The target is a MoaD/ThiS family protein from Alphaproteobacteria.

Target sequence: MPEQAVAPHPNPLPMLERGTGKGNGSPMAHVTLIGNLRQFTGGVTELDIEAANVRQLFVRLGEKHPALAPHLEKGLAVAIDGQIYQDALLQQIGSDSEVHILPQIAGG

Starting nanobody, numbered sequentially along its chain: QVQLVESGGGSVQAGGSLRLSCAASGYVDSIDGIAWFRQAPGKGDERVAVIRRSDGATNYADSVKGRFTISQDNAKNTVYLQMNSLKPEDTALYYCASYLEIEGIPFYRNWGQGTQVTVSS

Backbone model:
Amino acid sequence: MPEQAVAPHPNPLPMLERGTGKGNGSPMAHVTLIGNLRQFTGGVTELDIEAANVRQLFVRLGEKHPALAPHLEKGLAVAIDGQIYQDALLQQIGSDSEVHILPQIAGG
Amino acid sequence: QVQLVESGGGSVQAGGSLRLSCAASGYVDSIDGIAWFRQAPGKGDERVAVIRRSDGATNYADSVKGRFTISQDNAKNTVYLQMNSLKPEDTALYYCASYLEIEGIPFYRNWGQGTQVTVSS
């Protein structure tokens, strides 16, 4: 039953996210690996990664966990604050965003 | 490749009713369900109701319990939101989203453009 009360951002934002531009560095993403992706990190499922967009996130995540890199290169989907993005390497990541790295998903 | 189109919005007096429709097309077997969200002026987004496609299980925001009912007609790939006893604070852009449920967490993939509901006092 889908009972979580926290609402994600409902509309996909274009490349023009609400960015005041005011920040002291790249946003910190709180990353969770979902499903069978855990096997490529030796069981590490949660980590913080400094990244401004999905491309940076994938590069830095693959640097920390090289066994994960080939799977990221195939274009895994990510959920940023509950909203799924696929094939969107330039999608921006907000300050303290919750990011879930999703295993291969069908239909879209 | 799932597209969602809402309809049924409009203006109504307080105490009235409206029924919204969310028609899904494309690869609809890839989704686990549909949720209705609303965005009122000057407020954050709120998930008001959700339905799981496979078994029809539902959940509602406290703000709409007892007044709103979500339902589905899987033969028509359409989800409905029956809104009764409407109040001015229900005025919002209403939109639907498809979700995938992974390890018990809903992740929202496809979004409709929304339909406006205006409730006058």
């Amino acid at each position: 039953m889908p009972e979580q009360a926290v609402a994600p951002h409902p509309n996909p934002l274009p490349m023009l996210e609400r960015g005041t531009g005011k920040g002291n560095g790249s946003p910190m993403a709180h990353v969770t690996l979902i499903g069978n992706l855990r096997q490529f990190t030796g069981g590490v499922t949660e980590l913080d990664i400094e990244a401004a967009n999905v491309r940076q996130l994938f590069v830095r995540l693959g640097e920390k966990h090289p066994a994960l890199a080939p799977h990221l290169e195939k274009g895994l989907a990510v959920a940023i604050d509950g909203q799924i993005y696929q094939d969107a390497l330039l999608q921006q990541i907000g300050s303290d965003s919750e990011v879930h790295i999703l295993p291969q998903i069908a239909g879209g | 490749q799932v597209q969602l189109v809402e309809s049924g919005g409009g203006s109504v007096q307080a105490g009235g009713s409206l029924r919204l429709s969310c028609a899904a097309s494309g690869y609809v077997d890839s989704i686990d369900g549909i949720a209705w969200f609303r965005q009122a002026p000057g407020k954050g987004d709120e998930r008001v109701a959700v339905i799981r496609r496979s078994d029809g299980a539902t959940n509602y925001a406290d703000s709409v319990k007892g007044r709103f009912t979500i339902s589905q007609d899987n033969a028509k790939n359409t989800v409905y939101l029956q809104m009764n006893s409407l109040k001015p604070e229900d005025t919002a852009l209403y939109y639907c989203a498809s979700y995938l449920e992974i390890e018990g967490i809903p992740f929202y993939r496809n979004w409709g453009q929304g339909t406006q509901v205006t409730v006058s006092s």

All structures and effects on binding described here are computed predictions, not measurements.

## Mutant 1: N59S/L100H/I102T

N59S/L100H/I102T is predicted to bind far more weakly than the starting nanobody, which remains the working design. Originally, binder N59 rests against target E3 and binder I102 against target L102, while binder L100 grazes target I84 and I105. The mutant cannot be placed reliably. Making two nonpolar CDR3 residues more polar may suit this hydrophobic surface poorly.

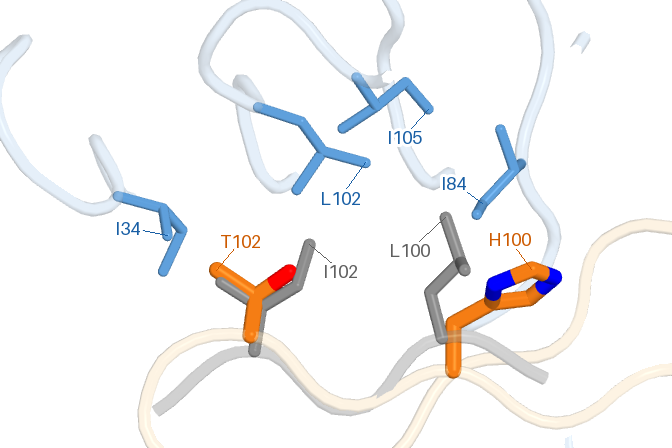
I102T and L100H overlaid on the earlier pose by target I34, I84, L102 and I105, with old side chains gray, new ones orange and target residues blue. Each close-up shows one of several predicted models, with close polar atoms joined by dashes; the description keeps to bonds found in a majority of the models.

## Mutant 2: A57F/E103V/F107T

A57F/E103V/F107T is expected to hurt greatly, and its placement is uncertain. Binder E103 normally touches target I34, hydrogen-bonds to the G35 backbone and forms a salt bridge with R38. Binder F107 covers target A79, G82, I84, H100 and L102. Losing both carboxylate and ring is a plausible cause, although enlarging binder A57 beside target M1 may contribute.

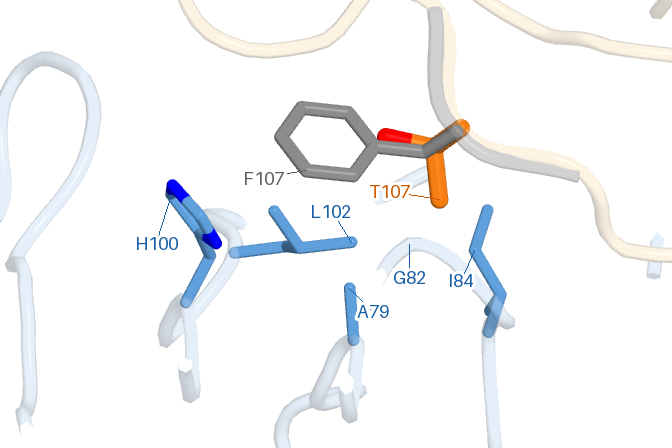
F107T overlaid on the earlier pose among target A79, G82, I84, H100 and L102.

## Mutant 3: I102F/I105R

Much weaker binding is predicted for I102F/I105R, which yields no dependable model. One mutation enlarges the side chain facing target L102; the other introduces charge where the binder has no lasting contact. Arginine may be unwelcome near this nonpolar surface, but the pair does not separate the effects.

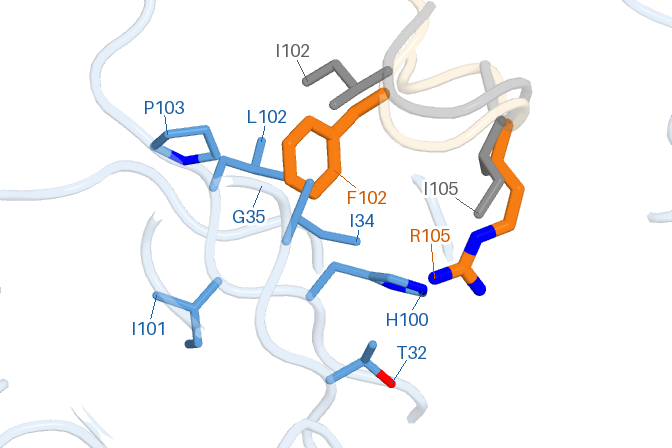
I102F and I105R overlaid on the earlier pose near target I34, H100, L102 and P103.

## Mutant 4: L100Q

L100Q alone is expected to hurt severely. Where leucine brushes target I84 and I105, glutamine lies against I105 and hydrogen-bonds to the A106 backbone. However, binder R109 loses its own bond to that backbone, and binder V50 leaves target P2. The new hydrogen bond seems merely to replace an existing one, while putting an amide in nonpolar surroundings.

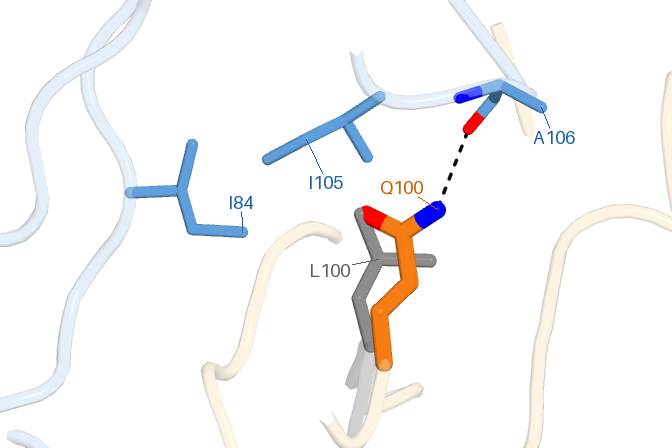
L100Q beside target I84, I105 and A106.

## Mutant 5: Y27W/I105F/Y108H

With Y27W/I105F/Y108H, the nanobody is predicted to bind far more weakly, and no trustworthy pose emerges. Binder Y27 and I105 have no persistent partners, and Y108 bonds to target G82 and I84 through its backbone, which histidine could also do. These contacts do not explain the loss.

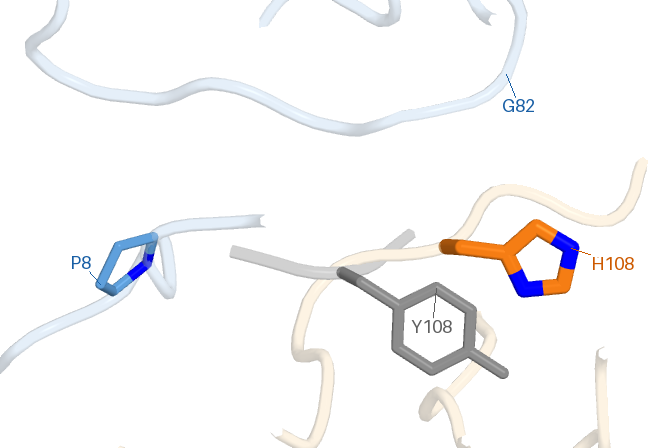
Y108H near target P8 and G82.

## Mutant 6: Y99L/L100Y/I102R

Y99L/L100Y/I102R is expected to hurt badly, leaving the complex poorly defined. It removes a ring from target P2, adds bulk near target I84 and I105, and brings charge toward target L102. Crowding or an unpaired charge could be responsible.

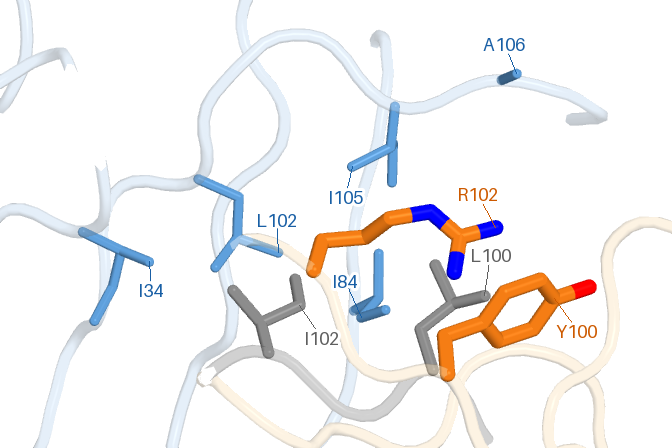
I102R and L100Y overlaid on the earlier pose by target I34, I84, L102 and I105.

## Mutant 7: N59D/I102N

The prediction for N59D/I102N is much weaker binding, without a reliable pose. In the original arrangement, aspartate would face the like charge of target E3, and asparagine would offer an amide to hydrophobic target L102. Either mismatch might matter.

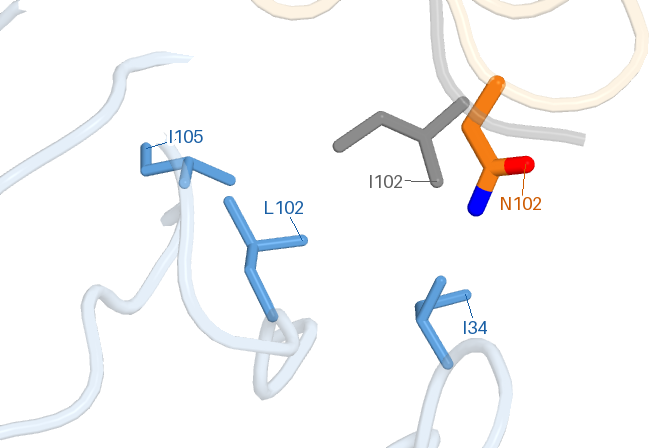
I102N overlaid on the earlier pose near target I34, L102 and I105.

## Mutant 8: Y27F/R52G

Y27F/R52G is expected to make little difference and is not kept. Binder position 27 has no stable contact with either ring. Glycine gives up arginine's contact with target M1, and binder V50, A57 and Y99 also release the target's first two residues. That tip therefore appears to contribute little.

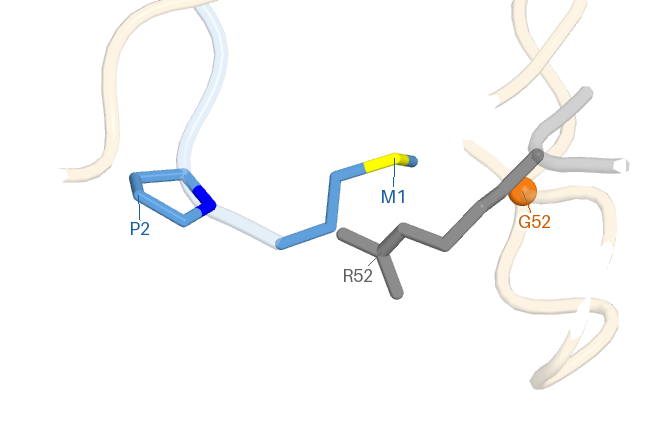
R52G near target M1 and P2.

## Mutant 9: Y108I/R109N

Y108I/R109N is predicted to bind more weakly, in a different pose. Binder I108 keeps the backbone bonds to target G82 and I84 and also meets L13 and L16. Binder N109 touches only target I84, whereas arginine also reaches I105 and G108 and hydrogen-bonds to the backbones of A106 and G107. Asparagine is probably too short to hold this C-terminal tail.

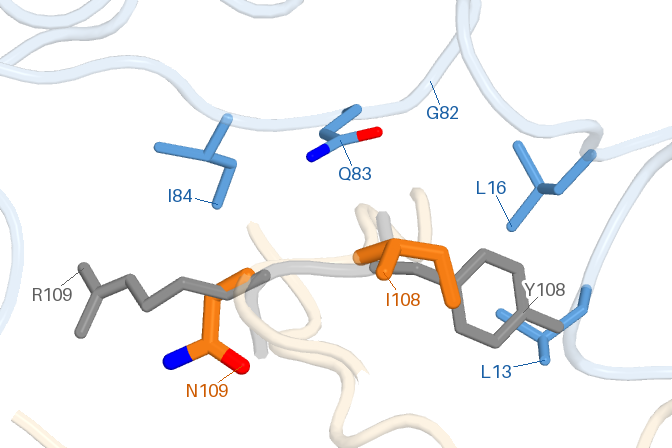
Y108I and R109N by target L13, L16, G82 and I84, with the old binder overlaid on the new pose.

## Mutant 10: I102Y/E103D/F107L

I102Y/E103D/F107L is expected to hurt greatly, and the model cannot settle its position. It adds a hydroxyl near target L102, shortens the acid reaching target R38 and removes the ring lying on target I84 and H100. Preserving charge or hydrophobicity may be insufficient when reach and shape change.

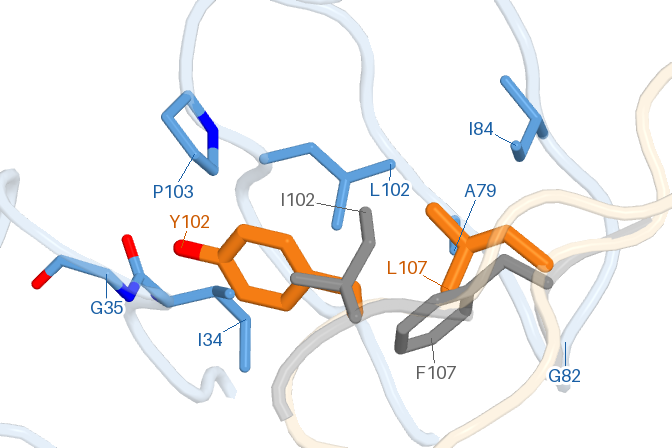
F107L and I102Y overlaid on the earlier pose by target I34, A79, I84 and L102.

## Mutant 11: S30T/F107Y/R109K

Weaker binding is predicted for S30T/F107Y/R109K. The pose shifts, contacts with target M1 and P2 are lost, and binder position 30 no longer grazes target G107. Tyrosine keeps most of phenylalanine's packing and hydrogen-bonds to target H100, but lysine retains only target I84. Releasing the tail is again a plausible cost, suggesting that positive charge alone cannot replace arginine's branched hydrogen-bonding group.

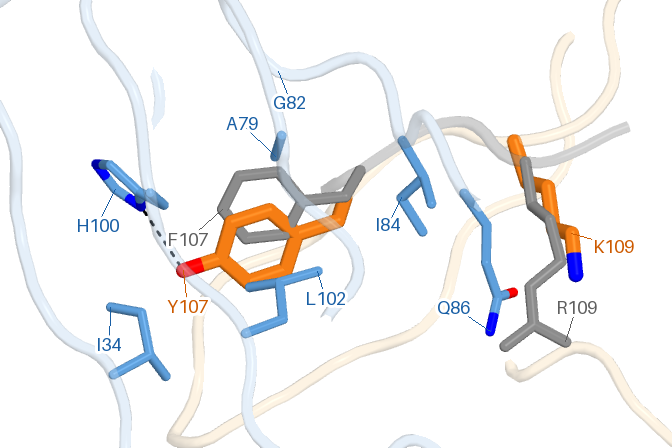
F107Y and R109K among target A79, I84, H100 and L102.

## Mutant 12: Y99G

Y99G is expected to hurt severely and gives no credible pose. The tyrosine touches only target P2, a contact mutant 8 loses harmlessly. Glycine's flexibility, or the gap it leaves, may instead unsettle the base of CDR3.

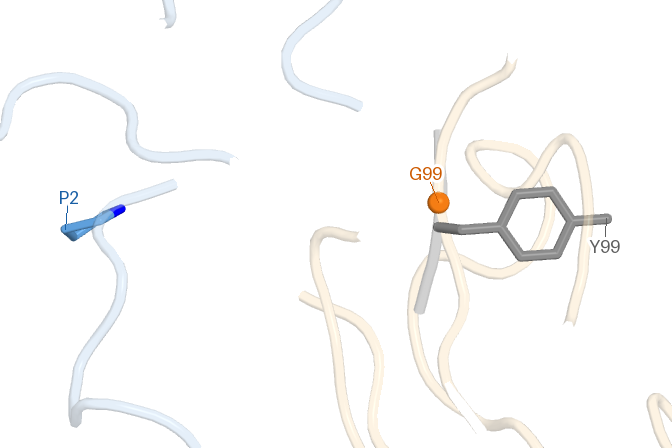
Y99G beside target P2.

## Mutant 13: R52S/Y99M

R52S/Y99M is predicted to bind more tightly and becomes the working design. The pose shifts, neither new side chain holds the target, and binder positions 50, 52, 57 and 99 let go of target M1 and P2. The contacts do not account for the gain. Methionine, unlike glycine, may preserve enough bulk to support the loop.

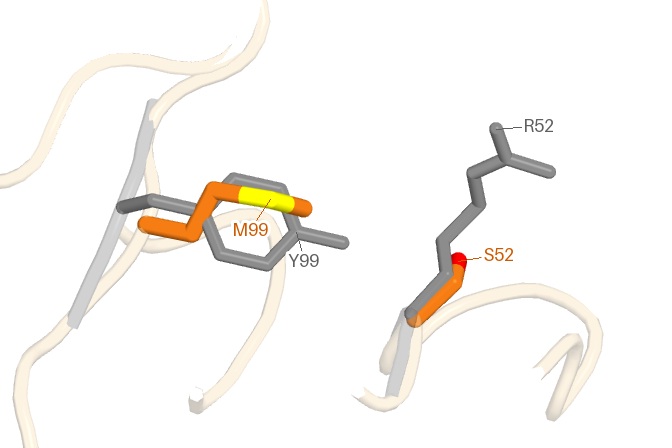
R52S and Y99M, with the old binder overlaid on the new pose.

## Mutant 14: P106V/R109L

Added to this new working design, P106V/R109L is expected to hurt greatly. As the pose shifts, valine loses proline's light touch on target G82. Leucine still meets target I84 but loses G107 and cannot reproduce arginine's bond to the A106 backbone. This again suggests that the tail matters, although removing proline may also alter the loop.

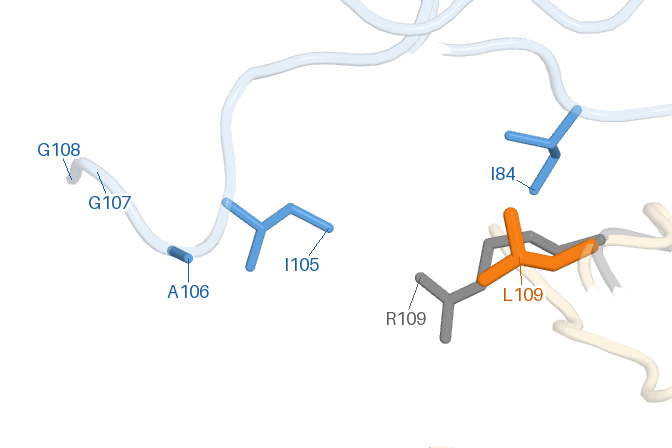
R109L beside target I84 and I105 through G108.

## Mutant 15: I105D/Y108F

I105D/Y108F is predicted to bind far more weakly. Despite a shifted pose, binder F108 keeps the backbone bonds to target G82 and I84. Aspartate loses isoleucine's glancing contacts with target I34 and H100. As in mutant 3, charge at binder position 105 is a suspect, though it is not tested alone.

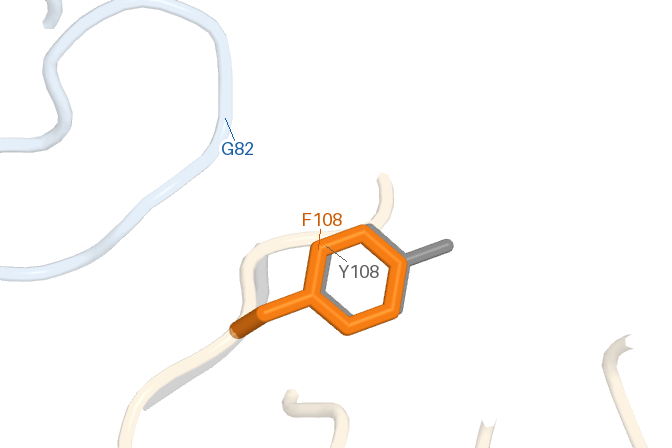
Y108F beside target G82.

## Mutant 16: I102F

I102F leaves predicted binding about the same and is not adopted. Isoleucine touches only target L102, while phenylalanine, in a shifted pose, also spans I34, P103 and I105. Broader contact thus need not improve predicted binding. Tolerance of the ring points toward I105R as the problem in mutant 3, albeit in another background.

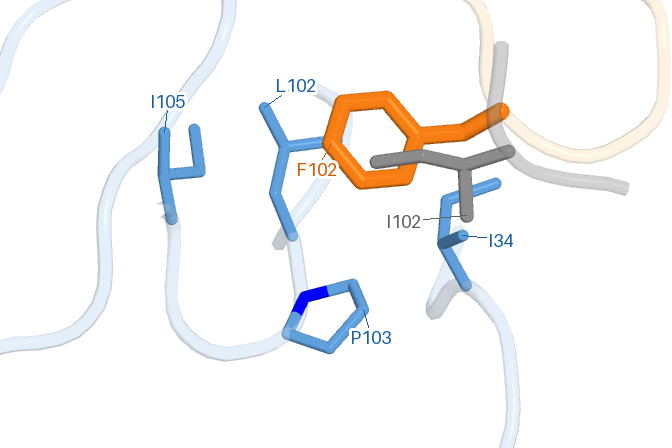
I102F against target I34, L102, P103 and I105.

## Mutant 17: I102F/P106L/Y108T

I102F/P106L/Y108T is expected to help, and all three mutations join the working design. Binder F102 covers the same broad patch, while L106 finds no steady partner. Binder T108 keeps the backbone pairing and adds hydrogen bonds to target Q83 and the G82 backbone.

The pose adjusts: binder Y27 meets target G107, binder L100 settles on target I105 and the binder's R109 backbone bonds to target Q83, although binder F107 leaves target L102. Threonine's hydroxyl, close to the main chain, seems well suited to reinforcing the pairing, but its effect cannot be separated from those of the accompanying mutations.

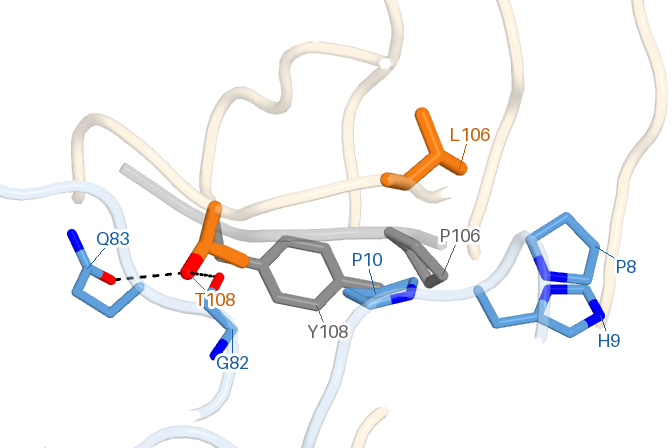
Y108T and P106L near target P8, H9, G82 and Q83, with the old binder overlaid on the new pose.

## Mutant 18: M99Y

Restoring tyrosine with M99Y is predicted to tighten binding, and the mutation is kept. Neither residue steadily touches the target, but the pose shifts so that binder F107 regains target L102 and binder Y27 reaches target G108. The benefit is presumably indirect, perhaps through support of CDR3. It also cautions against crediting methionine for mutant 13.

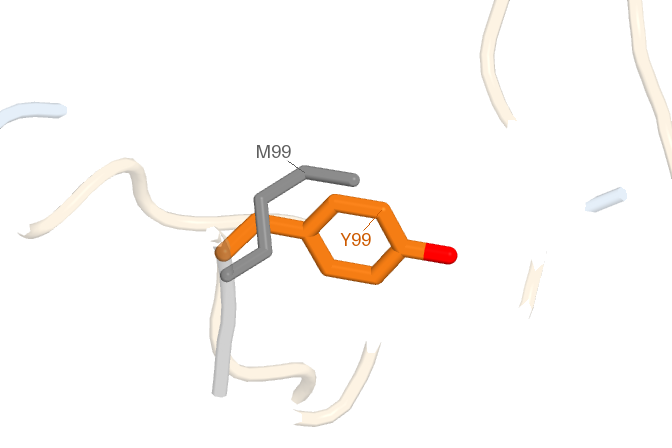
M99Y, with the old binder overlaid on the new pose.

## The resulting design and what the target favors

The best design overall is mutant 18. It carries R52S/I102F/P106L/Y108T relative to the start and is predicted to bind far more tightly, with a confidently modelled interface.

Final sequence: QVQLVESGGGSVQAGGSLRLSCAASGYVDSIDGIAWFRQAPGKGDERVAVISRSDGATNYADSVKGRFTISQDNAKNTVYLQMNSLKPEDTALYYCASYLEFEGILFTRNWGQGTQVTVSS

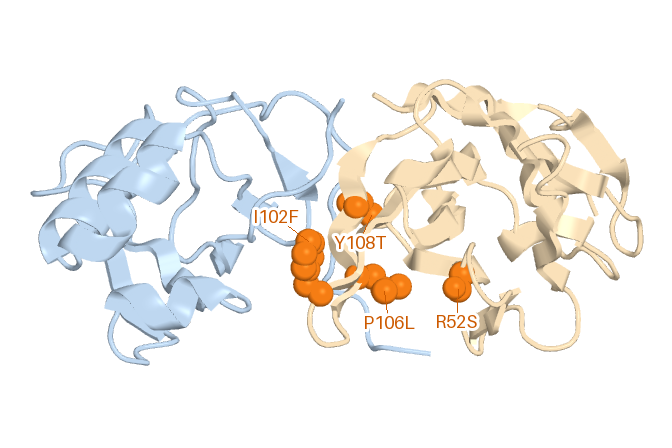
The final complex, with the target pale blue, the binder pale orange and side chains changed from the start as orange spheres.

The predictions favor an interface carried by CDR3. On the binder, they favor leucine at 100, isoleucine or phenylalanine at 102 and phenylalanine at 107, together covering the nonpolar surface around target I34, I84, L102 and I105. Polar groups need the proper reach: glutamate at binder 103 for target G35 and R38, threonine at binder 108 for the edge formed by target G82 to I84, and arginine at binder 109 for the target's tail. Tyrosine is preferred at binder 99, apparently as support, whereas contacts with target M1 and P2 seem dispensable.

The predictions disfavor glycine at binder 99 and glutamine at 100. Combined mutations also argue, less directly, against polar residues at 102, charge at 105, smaller side chains at 103 and 107, and replacing R109.